How does a small helical protein grip a surface that is part grease and part charge? The site on our target, a bacterial DUF5329 domain-containing protein, sets aromatic rings among the lysines of a helix, beside a loop where a methionine sits between polar neighbors. A binder has to accommodate all of them.

The target sequence: MAGLRTSSVPSSKLFDLSRVAAATLVAAVFSSHAHADVPDADRHEVTYLLEYLRTSGCEMERNGKKHNSESAYSHVKKKYEYFRDKIKTSEDFVEYSATKSTMSGNYYHVFCGSEPAERTQDWLLEELRRYRAKNSG

The starting minibinder, 65 residues long: SMSRRERIKARSNRIIARAAEILQEGSPDNVKELVSLYKQLKSIRDEGGYSSPALNAMIEALDDL

Folding the sequences together gives this model.
């Protein structure tokens, strides 16, 4: 009777560790799926604009409060990470991350020395145009 | 039977907790809900006459987004 107790659990591989491991691997790959973002070829533009903001020495006004350039950089970077799935272009990066408060709709402004205040959106888009002009030749 | 003020406080705390969950997830898919929660917190304070340190802190945190 020894064979009868083990015959109902054949080596059919229904619970084969290799199949379980493969299913686990597929699930792990799906659960670590990367978010959409600006294409790799254009990501240098986003990196450039972030550094331009960080090193500008300008203050950013958000909802009536001024923040130094390091704080402004940290804020825009956080919003970039938050909206990454919706950002397909460097212009999208500026629109979603550096243009206006998501909650209030109030536009951000930069104050650079004695210059008149500008919308942060316009200021970054103009620098993007200059950056592209330099890199195209 | 809860008083009106106790009901407003309980609702405020539920909204704060949900907003905190959305912020912790960091997903843009929940931004529309987050804006709605923000407006509800503002209404509780501005129209409902209820305020707390937690409510004010959450409004201030969301003001920045």
């Amino acid at each position: 009777m020894a064979g009868l107790r083990t015959s109902s659990v054949p080596s059919s591989k229904l619970f084969d560790l290799s199949r379980v491991a493969a299913a686990t691997l597929v699930a792990a790959v799906f659960s670590s799926h990367a978010h959409a973002d600006v294409p790799d070829a254009d990501r240098h533009e986003v990196t450039y604009l972030l550094e331009y903001l960080r090193t500008s020495g300008c203050e950013m006004e958000r909802n009536g409060k001024k923040h130094n350039s390091e704080s402004a950089y940290s804020h825009v970077k956080k919003k970039y990470e938050y909206f990454r799935d919706k950002i397909k272009t460097s212009e999208d990066f500026v629109e979603y991350s550096a243009t206006k408060s998501t909650m209030s709709g109030n536009y951000y402004h930069v104050f650079c020395g004695s210059e008149p205040a500008e919308r942060t959106q316009d200021w970054l888009l103009e620098e993007l145009r200059r950056y592209r002009a330099k890199n195209s030749g | 039977s809860m008083s009106r003020r106790e009901r407003i406080k309980a609702r405020s705390n539920r909204i704060i907790a949900r907003a905190a969950e959305i912020l912790q997830e960091g997903s843009p898919d929940n931004v529309k809900e987050l804006v709605s929660l923000y407006k509800q917190l503002k209404s509780i304070r501005d129209e409902g006459g209820y305020s707390s340190p937690a409510l004010n802190a959450m409004i201030e945190a969301l003001d920045d987004l």

Everything here, structures and binding outcomes alike, is computed rather than measured.

At the start, the binder's second helix lays P28 and V31 against target Y82 and F83, while binder L34, V35, Y38, L62 and L65 gather around target M103. Each trial ranks one swap in the binder against the parent sequence, the best design so far, and only improvements carry forward.

Q: If the binder carries Q24E, does its binding get stronger?

A: No, predicted binding stays about the same. Neither glutamine nor glutamate at this first-helix position keeps in touch with the target, so the added charge apparently has no partner there.

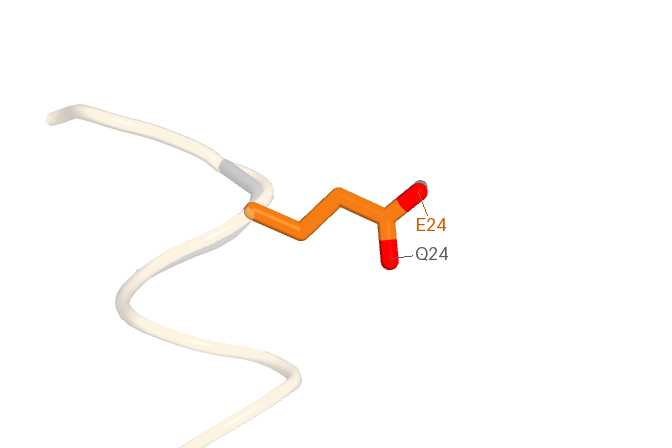
Q24E, with no target residue near enough to draw; close-ups show the old side chain in gray, the new in orange and any target residues in blue. Throughout, dashed lines are the polar contacts of just the one model drawn; the text counts only contacts that most of the models share.

Q: Is D64E likely to hurt the interaction?

A: No, it is predicted to help greatly, and E64 joins the parent sequence. This third-helix acid keeps its salt bridge to target R62 but loses a backbone hydrogen bond with target H75 as the binder repositions. Glutamate's extra carbon may let the charges pair while the rest of the interface settles more comfortably.

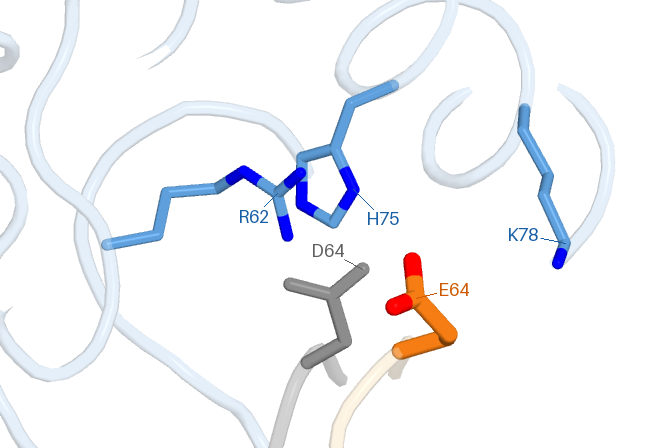
D64E beside target R62, H75 and K78.

Q: Does I22L improve binding?

A: Yes, in the prediction, and L22 carries forward. Neither side chain holds a target contact from this spot in the first helix, though binder V31 now reaches target T102. The benefit is probably indirect, perhaps through how the binder's helices fit together.

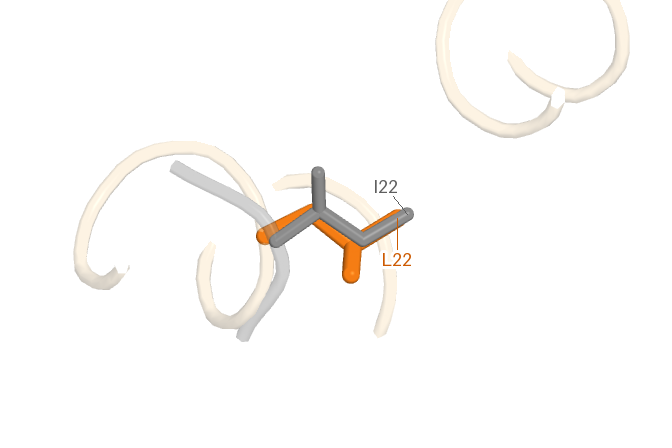
I22L, with no target residue close enough to show.

Q: Should P28I be considered a gain-of-binding variant?

A: No, it loses a great deal of predicted binding. At the start of the second helix, proline rests against target Y82, F83 and K86. Isoleucine trades Y82 for target Y96, binder S27 loses its backbone hydrogen bond with Y82, and binder L65 leaves target M103. The bulkier, branched residue seems to unseat its neighbors.

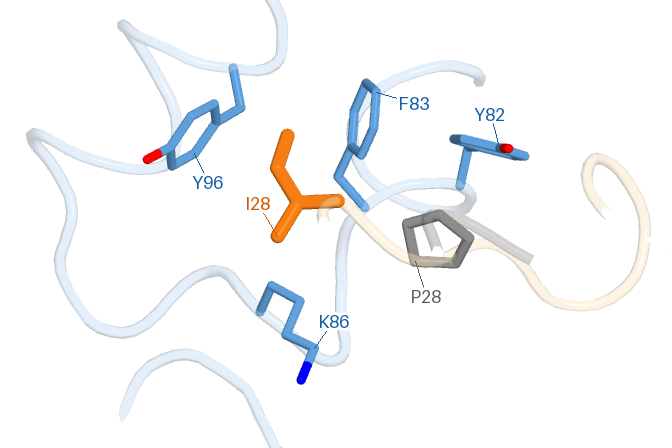
P28I with target Y82, F83, K86 and Y96.

Q: Is S27L an improvement or a regression over the parent sequence?

A: A large predicted regression. Serine, in the loop before the second helix, shares a backbone hydrogen bond with target Y82, whereas leucine only grazes target Y82 and D85. The binder moves, and its V31 loses target F83 and T102. This turn may need a small, polar residue.

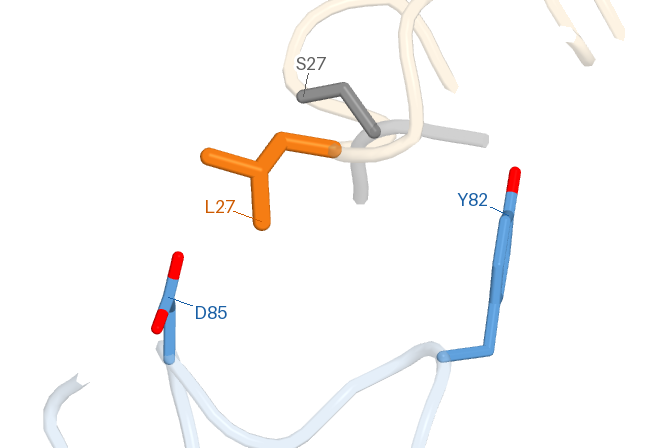
S27L near target Y82 and D85.

Q: Would V31M make the binder hold on more tightly?

A: No, modelled binding weakens sharply. Methionine meets the same target residues as valine, Y82, F83 and T102, but binder P28, a helical turn away, loses Y82. The longer chain plausibly props the second helix away from that ring.

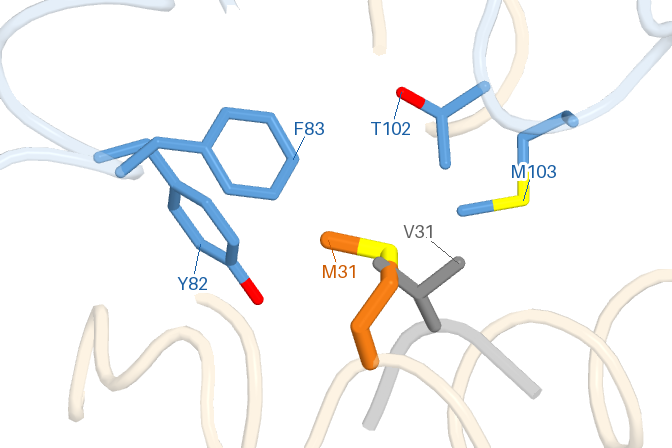
V31M among target Y82, F83, T102 and M103.

Q: Should we expect S27W to hurt the interaction?

A: Yes, it is predicted to hurt. Tryptophan gives up the hydrogen bond with target Y82 to lie against target H75 and K79. As the binder resettles, its P28 trades target F83 and K86 for K78, and its D29 loses a salt bridge to K86. New contacts from binder D63 to target N63 and S101 apparently cannot compensate.

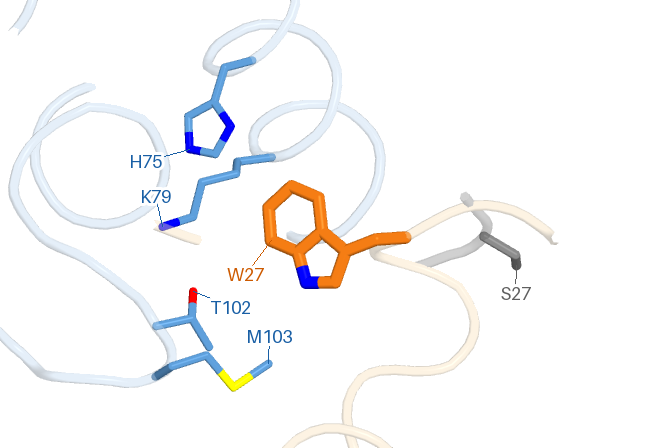
S27W with target H75, K79, T102 and M103.

Q: Does L62E improve binding to the target?

A: No, it makes computed binding far worse. This third-helix position still touches target M103 and adds target N63, but the binder shifts and its E64 switches salt-bridge partners, from target R62 to K78. Placing a charge against greasy methionine probably costs more than the new contacts return.

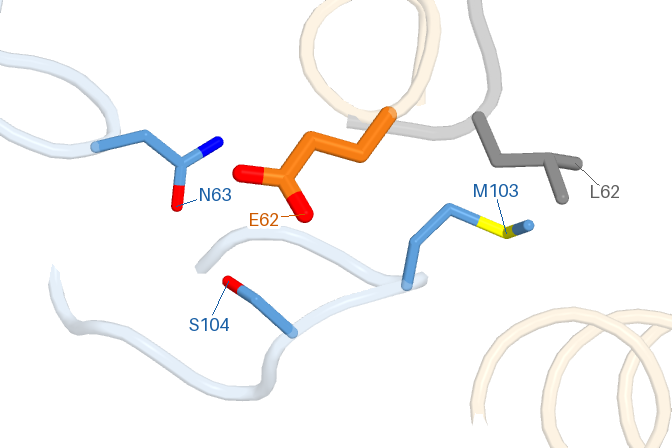
L62E beside target N63, M103 and S104.

Q: Does G26L count as a gain-of-binding variant?

A: No, predicted binding falls steeply. The loop glycine only brushes target Y82, while leucine presses against it. Meanwhile, binder S27 loses its hydrogen bond with Y82, and binder P28 loses target Y82 and F83. Leucine seems to gain its contact by displacing better ones.

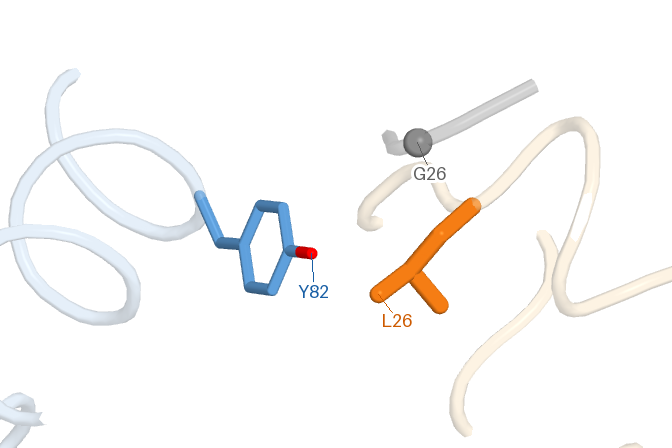
G26L next to target Y82.

Q: In terms of binding, is G26S a step forward or back?

A: Neither; it is predicted to perform on par, so glycine stays. Serine also just skims target Y82, and binder E64 gains a backbone hydrogen bond with target H75. This suggests that the loop has room for a small side chain.

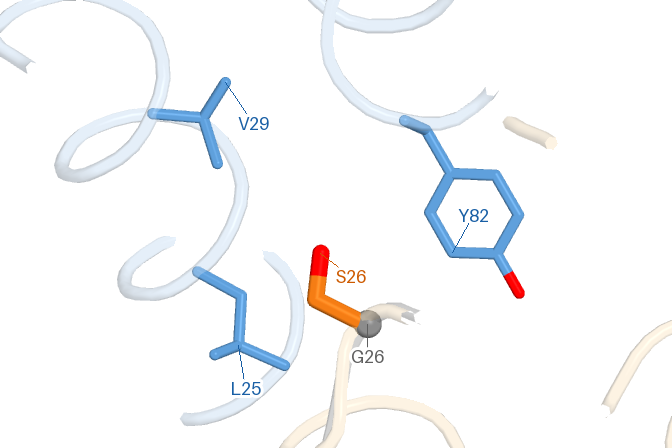
G26S with target L25, V29 and Y82.

Q: If the binder carries P28A, does it bind more strongly?

A: No, expected binding is about the same, and proline stays. Alanine preserves the contacts with target Y82, F83 and K86, and binder E64 again picks up target H75. Compactness appears to matter more here than proline's rigid ring.

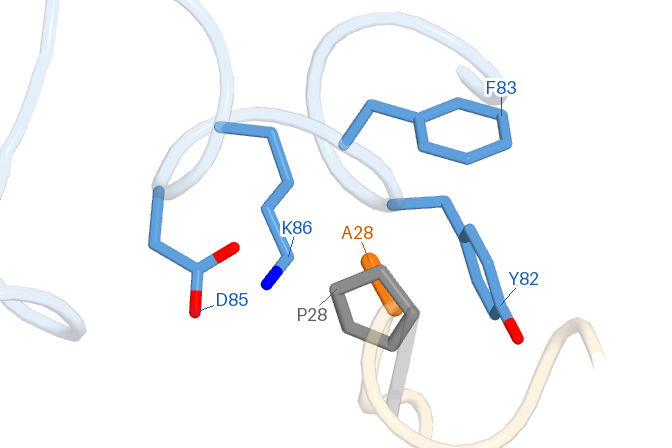
P28A beside target Y82, F83, D85 and K86.

Q: Is V31L likely to harm the interaction?

A: Yes, the predicted harm is large. Leucine touches target Y82, F83 and T102 just as valine does, so the contacts alone don't explain it. Taken with methionine, the result suggests a space too tight for longer side chains.

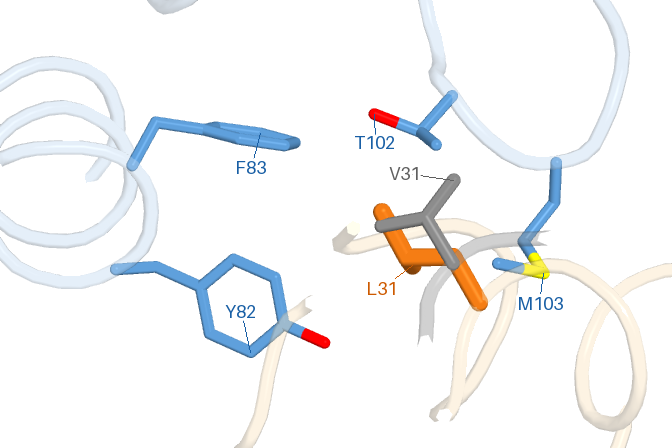
V31L among target Y82, F83, T102 and M103.

Q: Does I8L make binding better?

A: No, it is roughly neutral in the prediction, and isoleucine stays. This is a conservative swap in the first helix, where neither residue has a lasting contact with the target.

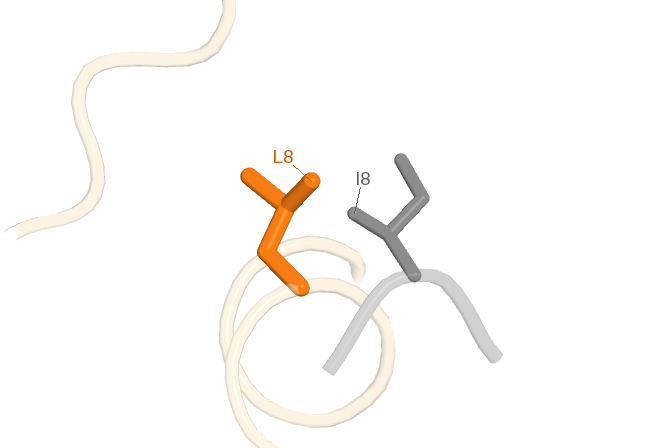
I8L, with no target residue within drawing distance.

Q: Should we call L65Q a gain-of-binding variant?

A: No, it suffers a large loss of modelled binding. At the binder's tail, glutamine keeps the backbone hydrogen bonds with target K79 and T102, adds one with target Y108 and still touches target M103. It loses leucine's contact with target Y82, however, suggesting that extra hydrogen bonding cannot replace nonpolar cover for that ring.

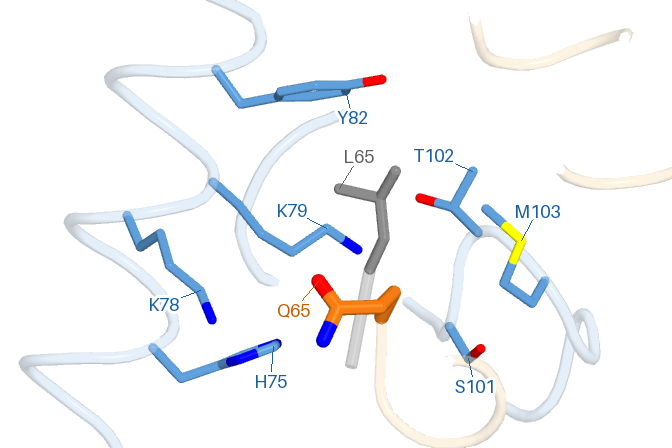
L65Q with target residues including K79, Y82, T102 and M103.

Q: Against the parent sequence, is P28V an improvement or a regression?

A: A large regression, by prediction. Valine retains target Y82, F83 and K86, so no lost contact accounts for it. Like isoleucine, and unlike alanine, it branches right beside the backbone, which may fit poorly at the start of this helix.

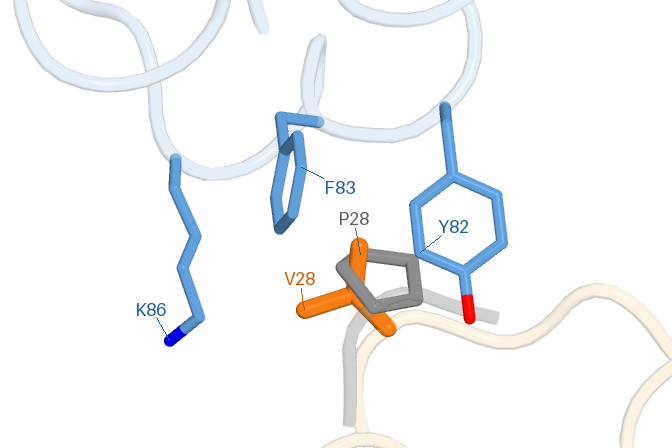
P28V against target Y82, F83 and K86.

Q: With V35L in the binder, does binding get stronger?

A: Yes, predicted binding strengthens, and L35 enters the parent sequence. This second-helix position still leans on target M103. Binder Y38 gains target S104, and binder D63 gains contact with target N63 and a backbone hydrogen bond with target S101, although binder V31 and L62 release target T102 and M103, respectively. Leucine's reach may seat the binder better along these loops.

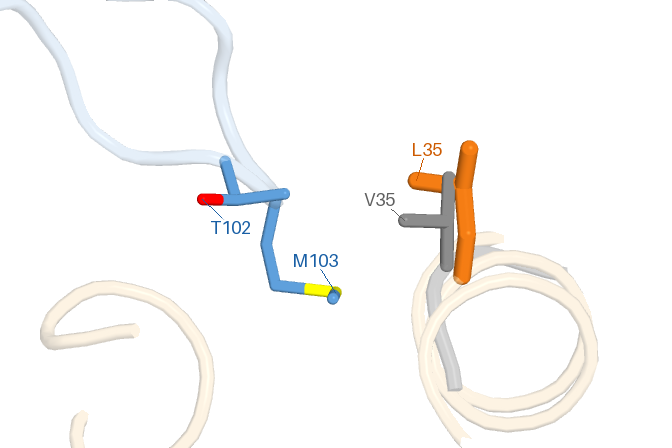
V35L beside target T102 and M103.

Q: Is L65M likely to hurt binding?

A: Yes, computed binding drops. In the current parent sequence, leucine touches target Y82, F83 and M103, and methionine lets go of F83. Binder Y38, D63 and E64 also lose contacts with target S104, N63 and H75, respectively. Leucine's shape seems to matter as well as its greasiness.

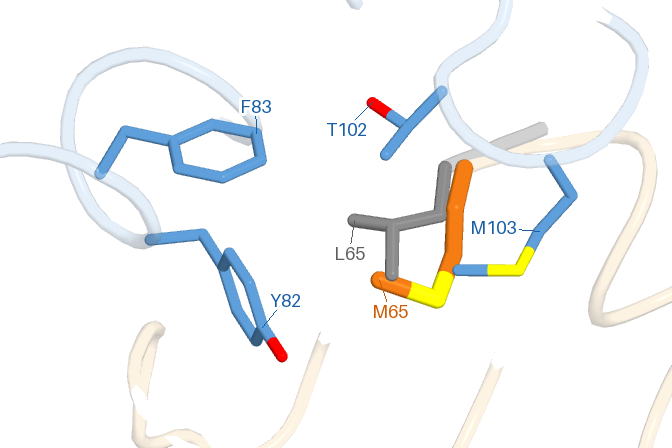
L65M with target Y82, F83, T102 and M103.

Q: Does L35I improve binding?

A: No, it makes predicted binding worse. Isoleucine still meets target M103, but the surrounding contacts return to the valine pattern: binder V31 and L62 recover theirs, while binder Y38 and D63 surrender their gains. Isoleucine and leucine are the same size, so the position of the branch probably makes the difference.

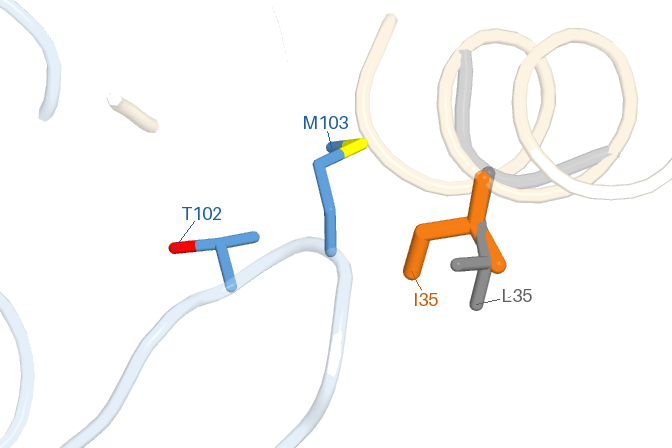
L35I near target T102 and M103.

The best design of the series is D64E+I22L+V35L, which ranks far above the start and has a confidently predicted interface.

Its sequence: SMSRRERIKARSNRIIARAAELLQEGSPDNVKELLSLYKQLKSIRDEGGYSSPALNAMIEALDEL

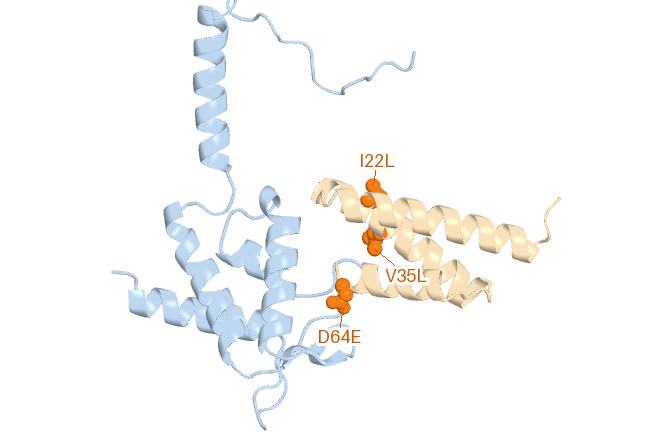
The whole final complex, with the target in pale blue, the binder in pale orange and the side chains of D64E+I22L+V35L as orange spheres.

So what does this target want? The predictions favor a closely fitted nonpolar center. Binder P28 and V31 cover target Y82 and F83, binder L34, L35 and Y38 surround target M103, and binder L65 spans both patches. That means proline or alanine at 28, valine at 31, and leucine at 35 and 65. Leucine is also preferred at 22, away from the interface.

Around the edge, the predictions favor polar partners: glutamate at binder position 64 for target R62, binder D29 for target K86, and backbone hydrogen bonds involving binder S27 and residues 63 to 65. The binder's loop does best kept small, with glycine or serine at 26 and serine at 27.

The models argue against bulk in that loop, valine or isoleucine at 28 and 35, longer chains at 31, a negative charge at 62, and glutamine or methionine at 65. A new contact is no reason to accept a swap that disturbs the fit around target Y82, F83 and M103.